The target is an antitoxin SocA-like Panacea domain-containing protein from unclassified Candidatus Rokubacteria, possibly a single domain of it: MDAKTGDRLAREKLRELVLHIAHQSQDDPAFGSTKLNKILFFADFIAYRKHGRSITNAEYQKLEFGPAPRIIKPLLEDMIENEAIVEQVVDRFGYRQKRIVPLKFPNLDDFTAEQIAVVDQIIMLLRQKNAKDVSDLSHDFIGWKLARFGETIPYGVALVRRREPTETERAHGLSLKEEAEACLAR

The starting design is a 65-residue minibinder: DFDSPKGVYLSKKEFKRVQKLIMRQIKEIQKKDKKTKKDEEELEWLFGLLYELIQDYKRNLERKK

Modelled complex:
Amino acid sequence: MDAKTGDRLAREKLRELVLHIAHQSQDDPAFGSTKLNKILFFADFIAYRKHGRSITNAEYQKLEFGPAPRIIKPLLEDMIENEAIVEQVVDRFGYRQKRIVPLKFPNLDDFTAEQIAVVDQIIMLLRQKNAKDVSDLSHDFIGWKLARFGETIPYGVALVRRREPTETERAHGLSLKEEAEACLAR
Amino acid sequence: DFDSPKGVYLSKKEFKRVQKLIMRQIKEIQKKDKKTKKDEEELEWLFGLLYELIQDYKRNLERKK
């Protein structure tokens, strides 16, 4: 599959997930583009962790307030243009918020029930704001913070768990660098 | 219940990409003439991440034997 075909497939899947997430989030007063991006990121990277492949195959980049699909802004703009969504500005305690309101139903034919279940679990988890659950999820994916602003976040960070280094690891710091280089030479 | 089941291994492509990011940050901190306490804590985290990455990739290499 060439890069152009893969980008179109990711765009099509992201479009349907935006609609699905917006439908499931209509009664969430905190739902907006930031939460949408978090849901998409965790769903794709959790799916990658679980199955070795993401849901959308979208490329994610590091932005100021977290990871987002690289194509999310032009995708949302196209969806507004085609009347699939509308942005609604709502005043909330002196702050303007942009909410995403779906105008069409998602076509979920190309998703498995397990993929949608992951998305729905994350929607529920981020809505309820259980501090321990959110903290645990964020710590499991701390590797995305390794990217610099604007850089791609490789899916492989989903397979690397954050933990405290052992005494052995602390002692082996420079040898780990050499070991990684040796692994790449193979 | 978000743990990786057996049979999902780090590919060479993903190992290379993630290793590059980790090593870049390690090198940036190691170049400093004077390191803060925060810098030293960051290095410990980065080495831990690198260790986990290497172990995951080694499991992939063993699988292919």

The site mixes hydrophobic residues, such as the target's Leu146, Leu159 and Val160, with charged ones, including its Arg148, Arg162, Arg163 and Arg170. The binder meets it with an N-terminal loop and two helices. All structures and outcomes here are model predictions, untested by experiment.

## Mutant 1

Changing glutamate 14 to asparagine and tyrosine 57 to tryptophan is predicted to reduce affinity sharply. In the starting design, Glu14 on the first helix hydrogen-bonds to the backbone of target Tyr155 and Gly156, while Tyr57 on the second packs against target Cys183. The mutant cannot be placed reliably, so its contacts offer no explanation.

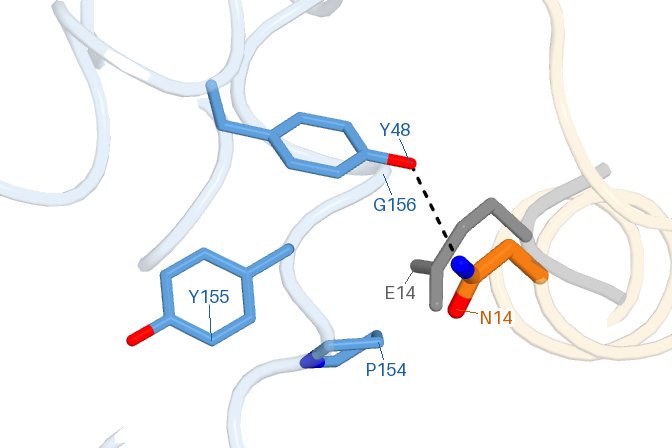
Glutamate 14 to asparagine near target Tyr155 and Gly156, with the old side chain gray, the new one orange and target residues blue. Throughout, dashed lines are the polar contacts of just the one model drawn; the text goes by what most predictions agree on, which may be fewer bonds.

## Mutant 2

In this model, phenylalanine 15 to tyrosine with glutamate 52 to lysine appears to weaken binding. On the first helix, Phe15 contacts target Ala180, Cys183 and Leu184; tyrosine keeps only Leu184. On the second, lysine replaces a salt bridge to target Arg163 with a like charge. Either loss could be responsible.

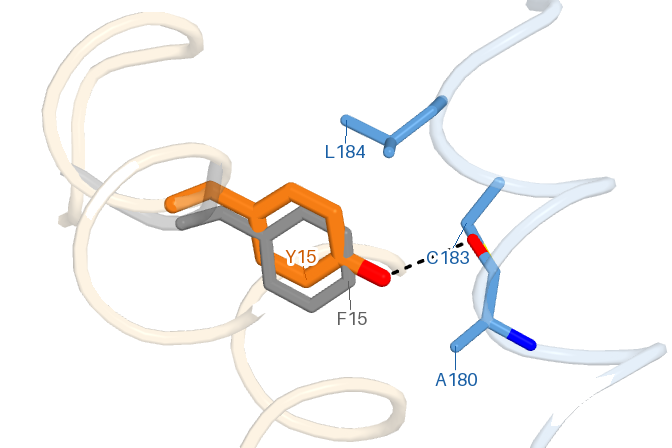
Phenylalanine 15 to tyrosine beside target Ala180, Cys183 and Leu184.

## Mutant 3

For tyrosine 51 to arginine with leucine 53 to isoleucine, the computed call is worse. These second-helix residues originally rest against target Arg163 and Glu169, and target Val160, respectively. Arginine might repel Arg163, but the mutant's placement is too uncertain to tell.

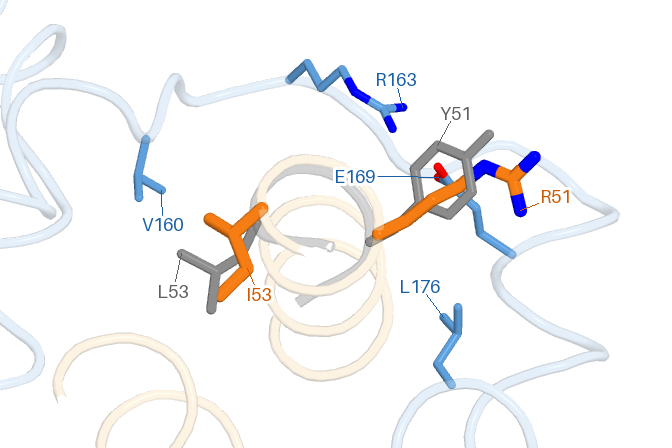
Tyrosine 51 to arginine and leucine 53 to isoleucine among target Val160, Arg163 and Glu169.

## Mutant 4

Serine 4 to methionine with lysine 27 to tyrosine is predicted to be roughly affinity-neutral. The loop gives up a hydrogen bond to the backbone of target Arg49, and methionine only grazes target Arg161. On the first helix, tyrosine removes a like charge near target Lys177. Loss and relief may cancel, and the starting design stays.

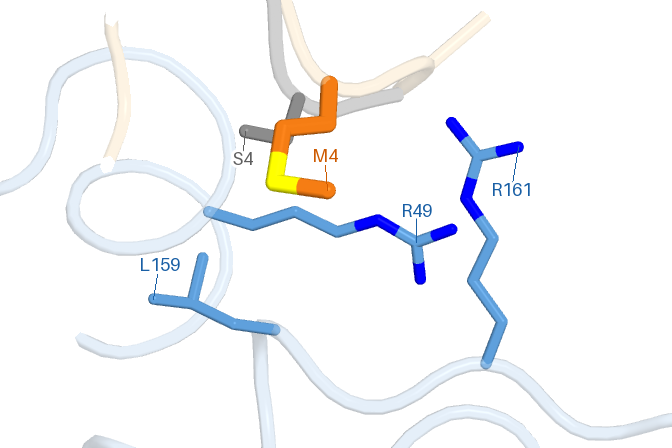
Serine 4 to methionine near target Arg49 and Arg161.

## Mutant 5

Aspartate 1 to asparagine with glutamate 44 to valine appears, in the model, to improve binding. The terminal residue has little contact in either form. On the second helix, valine trades a salt bridge with target Arg170 for packing on target Gly173, Leu174 and Lys177. The binder shifts, and its Glu40 pairs with Lys177. The new seating may outweigh the lost bridge, though neither edit is tested alone. This becomes the best design so far.

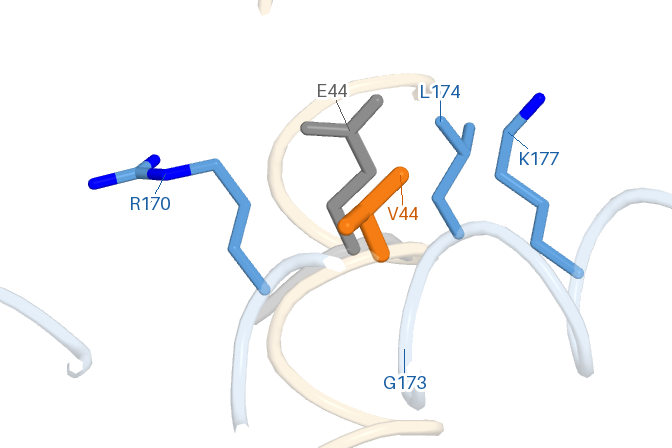
Glutamate 44 to valine near target Arg170, Leu174 and Lys177, with the old binder laid onto the new pose.

## Mutant 6

With phenylalanine 2 to isoleucine and tyrosine 51 to glutamine, the prediction is worse. In the loop, Ile2 reaches target Ile46, where Phe2 currently has no stable partner. Gln51 keeps target Leu176 but exchanges His172 for Glu169. The binder moves again and loses its salt bridge to target Lys177, which may cost more than the new contacts supply.

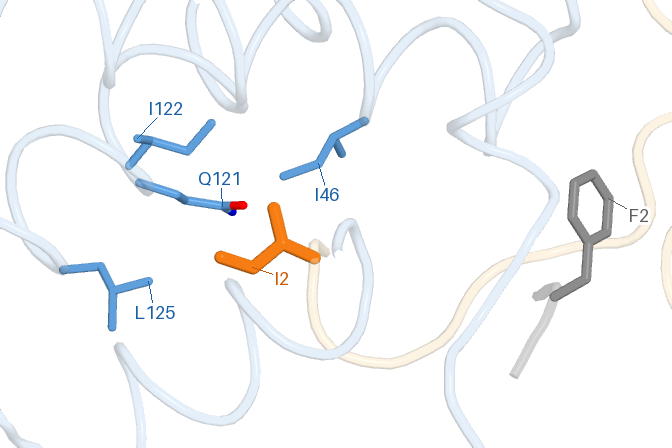
Phenylalanine 2 to isoleucine near target Ile46 and Ile122, with the old binder laid onto the new pose.

## Mutant 7

Glutamate 28 to aspartate with tyrosine 51 to histidine is expected to leave affinity about the same. The shorter acid on the first helix still pairs with target Arg148, and histidine still contacts target Leu176. Since arginine and glutamine at 51 both accompany losses, a ring may suit this position. Neither edit is kept.

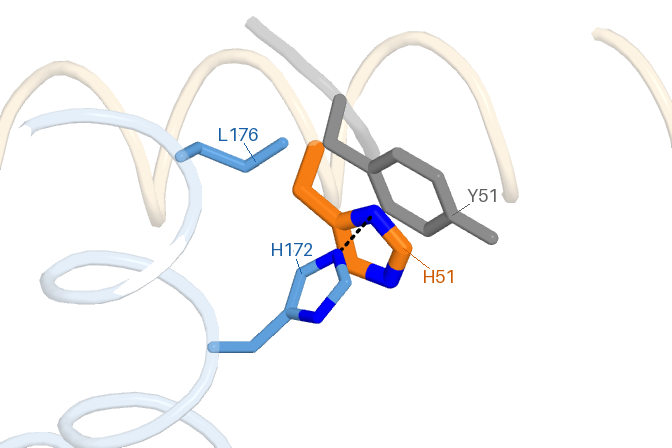
Tyrosine 51 to histidine beside target His172 and Leu176.

## Mutant 8

In this model, asparagine 1 to aspartate with glutamate 14 to arginine leaves binding much weaker. Asp1 only brushes target Lys50. Arg14 hydrogen-bonds to target Tyr48, abandoning the backbone of Tyr155 and Gly156. A carboxylate can accept bonds from backbone amides, which arginine cannot; together with mutant 1, this suggests glutamate fits here.

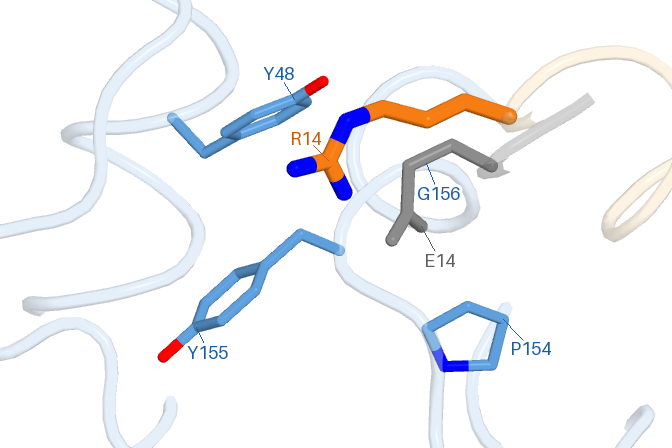
Glutamate 14 to arginine near target Tyr48, Tyr155 and Gly156.

## Mutant 9

For leucine 49 to aspartate and leucine 53 to phenylalanine, the computed call is better. On the second helix, Asp49 keeps the contact with target Val160 and adds a salt bridge to target Arg162. Phe53 reaches target Leu159 and Val160, where leucine has no lasting contact. Charge pairing and a larger hydrophobic side chain plausibly both help. Both edits enter the best design so far.

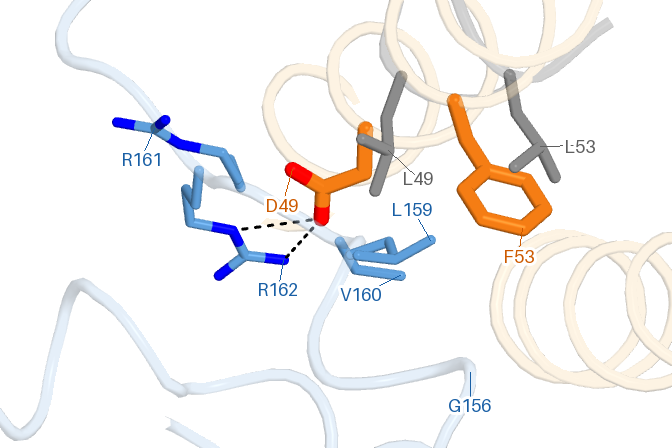
Leucine 49 to aspartate and leucine 53 to phenylalanine beside target Leu159, Val160 and Arg162.

## Mutant 10

Asparagine 1 to aspartate with leucine 43 to serine is predicted to reduce affinity. Neither the terminus nor this second-helix position holds the target, before or after, so direct contacts do not explain the result. Serine favors helices less than leucine and might loosen the binder.

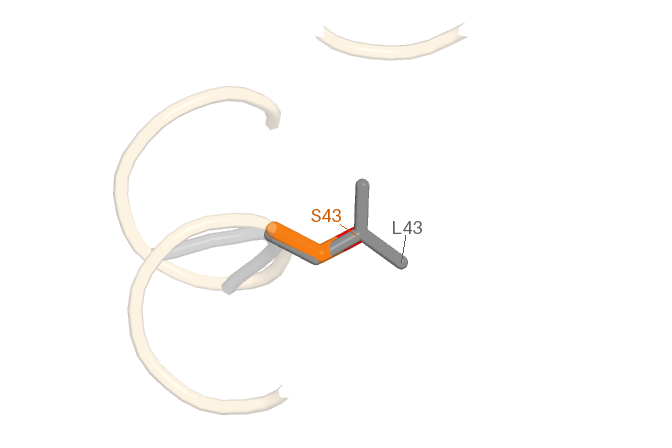
Leucine 43 to serine, with the old binder laid onto the new pose and no target residue close enough to draw.

## Mutant 11

In the model, glutamate 40 to methionine with leucine 46 to alanine appears to weaken binding greatly. Both lie on the second helix. Position 40 now lacks a stable partner in either form, and Leu46 only skims target Leu146 and Arg162; alanine skims just Arg162. So small a contact change hardly explains the drop. Leu46 may instead support the binder's own fold.

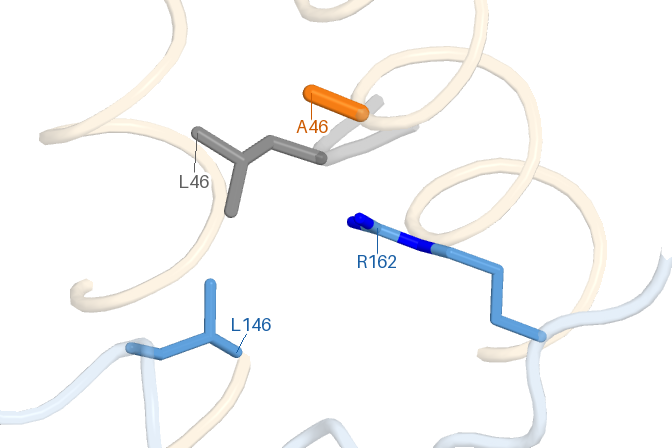
Leucine 46 to alanine near target Leu146 and Arg162.

## Mutant 12

With phenylalanine 2 to glutamine and glutamate 40 to isoleucine, the prediction is worse. In the best design so far, Phe2 lies against target Ile46 and Leu137; polar glutamine loses this hydrophobic contact. Position 40 stays off the target. The lost ring is a plausible cause, although both replacements of Glu40 also accompany losses.

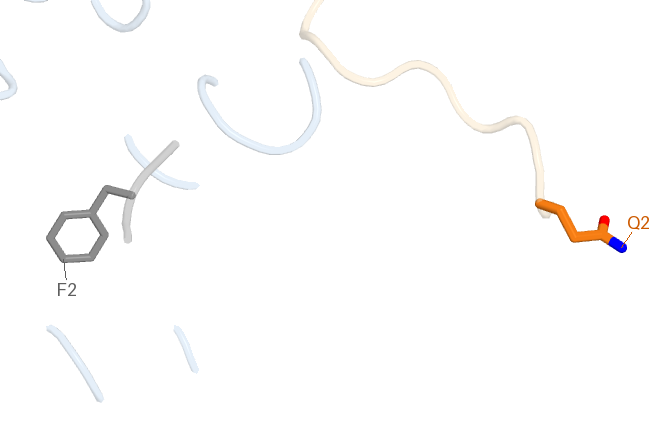
Phenylalanine 2 to glutamine, with the old binder laid onto the new pose and no target residue within drawing range.

## Mutant 13

Isoleucine 22 to phenylalanine with leucine 43 to glutamate is computed to lower affinity. On the first helix, Phe22 keeps target Leu146 and adds Val160, but the binder's Gln25 and Asp49 lose their packing on those same residues. The ring may crowd them. Glu43 has no stable target partner, yet this second loss without Leu43 hints at a structural role.

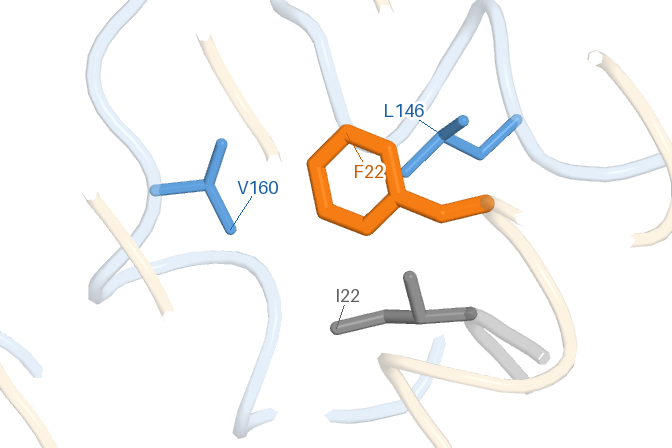
Isoleucine 22 to phenylalanine beside target Leu146 and Val160.

## Mutant 14

In this model, phenylalanine 47 to lysine with glycine 48 to alanine appears to strengthen binding. On the second helix, Lys47 gives up phenylalanine's contact with target Ala180 and only grazes Leu174. Alanine's methyl group meets target Pro165, which glycine does not, and the binder's Val44 settles against Pro165 and Arg170. Alanine may also steady the helix, though credit cannot be divided. This is now the best design so far.

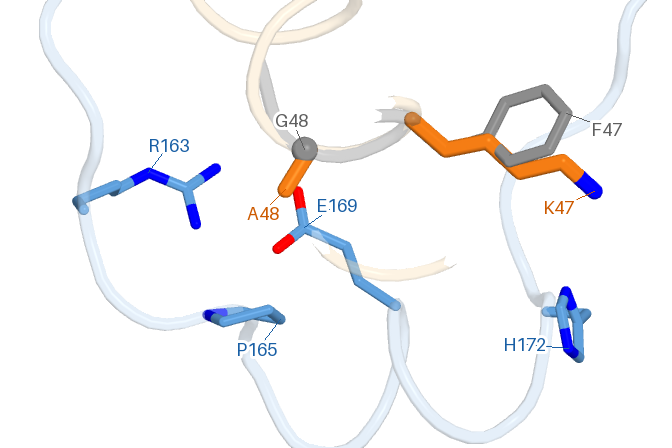
Phenylalanine 47 to lysine and glycine 48 to alanine near target Pro165 and Glu169, with the old binder laid onto the new pose.

## Mutant 15

For serine 11 to asparagine with tyrosine 57 to threonine, the computed call is far worse. Loop position 11 has no stable target contact either way, and Thr57 actually gains one with target Leu184, so these contacts leave the drop unexplained. Both replacements of Tyr57 accompany large losses, perhaps because it helps organize the binder.

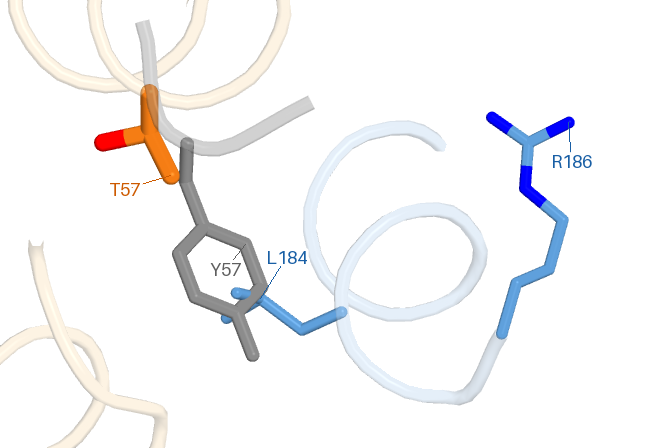
Tyrosine 57 to threonine near target Leu184 and Arg186.

## Mutant 16

Lysine 6 to aspartate with lysine 20 to arginine is predicted to be about affinity-neutral. Neither the loop position nor the first-helix position engages the target before or after, which probably explains the tolerance. The edits are not kept.

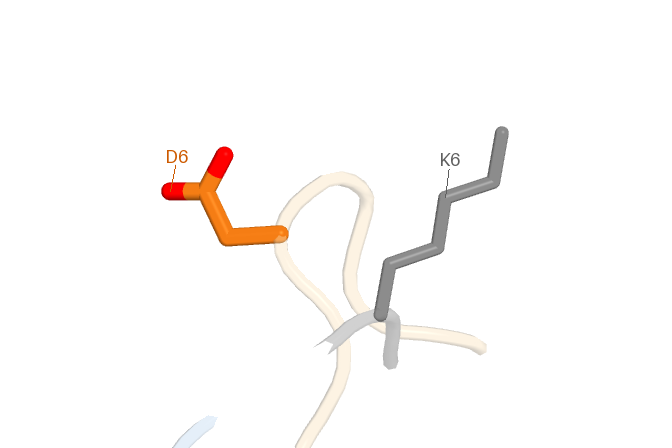
Lysine 6 to aspartate, with no target residue near enough to draw.

## What the target asks of a binder

The best design overall is mutant 14, carrying Asn1, Val44, Lys47, Ala48, Asp49 and Phe53: NFDSPKGVYLSKKEFKRVQKLIMRQIKEIQKKDKKTKKDEEELVWLKADLYEFIQDYKRNLERKK

It is predicted to bind far better than the starting design, with a confidently modelled interface.

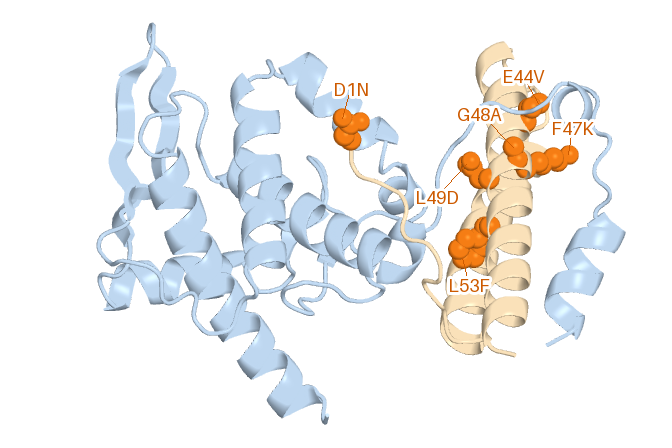
The final complex, with the target pale blue, the binder pale orange and the side chains that differ from the start as orange spheres.

The predictions favor hydrophobic packing bordered by acids. The binder's Phe2 covers target Ile46, Ile122 and Leu137, while its Val8, Leu10 and Phe53 gather around target Leu159. Its Phe15, Val18 and Ile22 meet target Cys183, Val157 and Leu146. Compact binder side chains at 44 and 48, alongside Trp45, fit against target Pro165. Acids at binder positions 28, 41, 42, 49 and 52 pair with target Arg148, Arg170, Arg162 and Arg163.

The predictions argue against a positive charge at binder position 14 or 52, extra bulk at 22, and giving up the ring at 2 or 51. They also favor retaining the binder's Glu14, Glu40, Leu43, Leu46 and Tyr57, despite their slight final contact with the target. Because every mutant carries paired edits, each single-position preference remains an inference.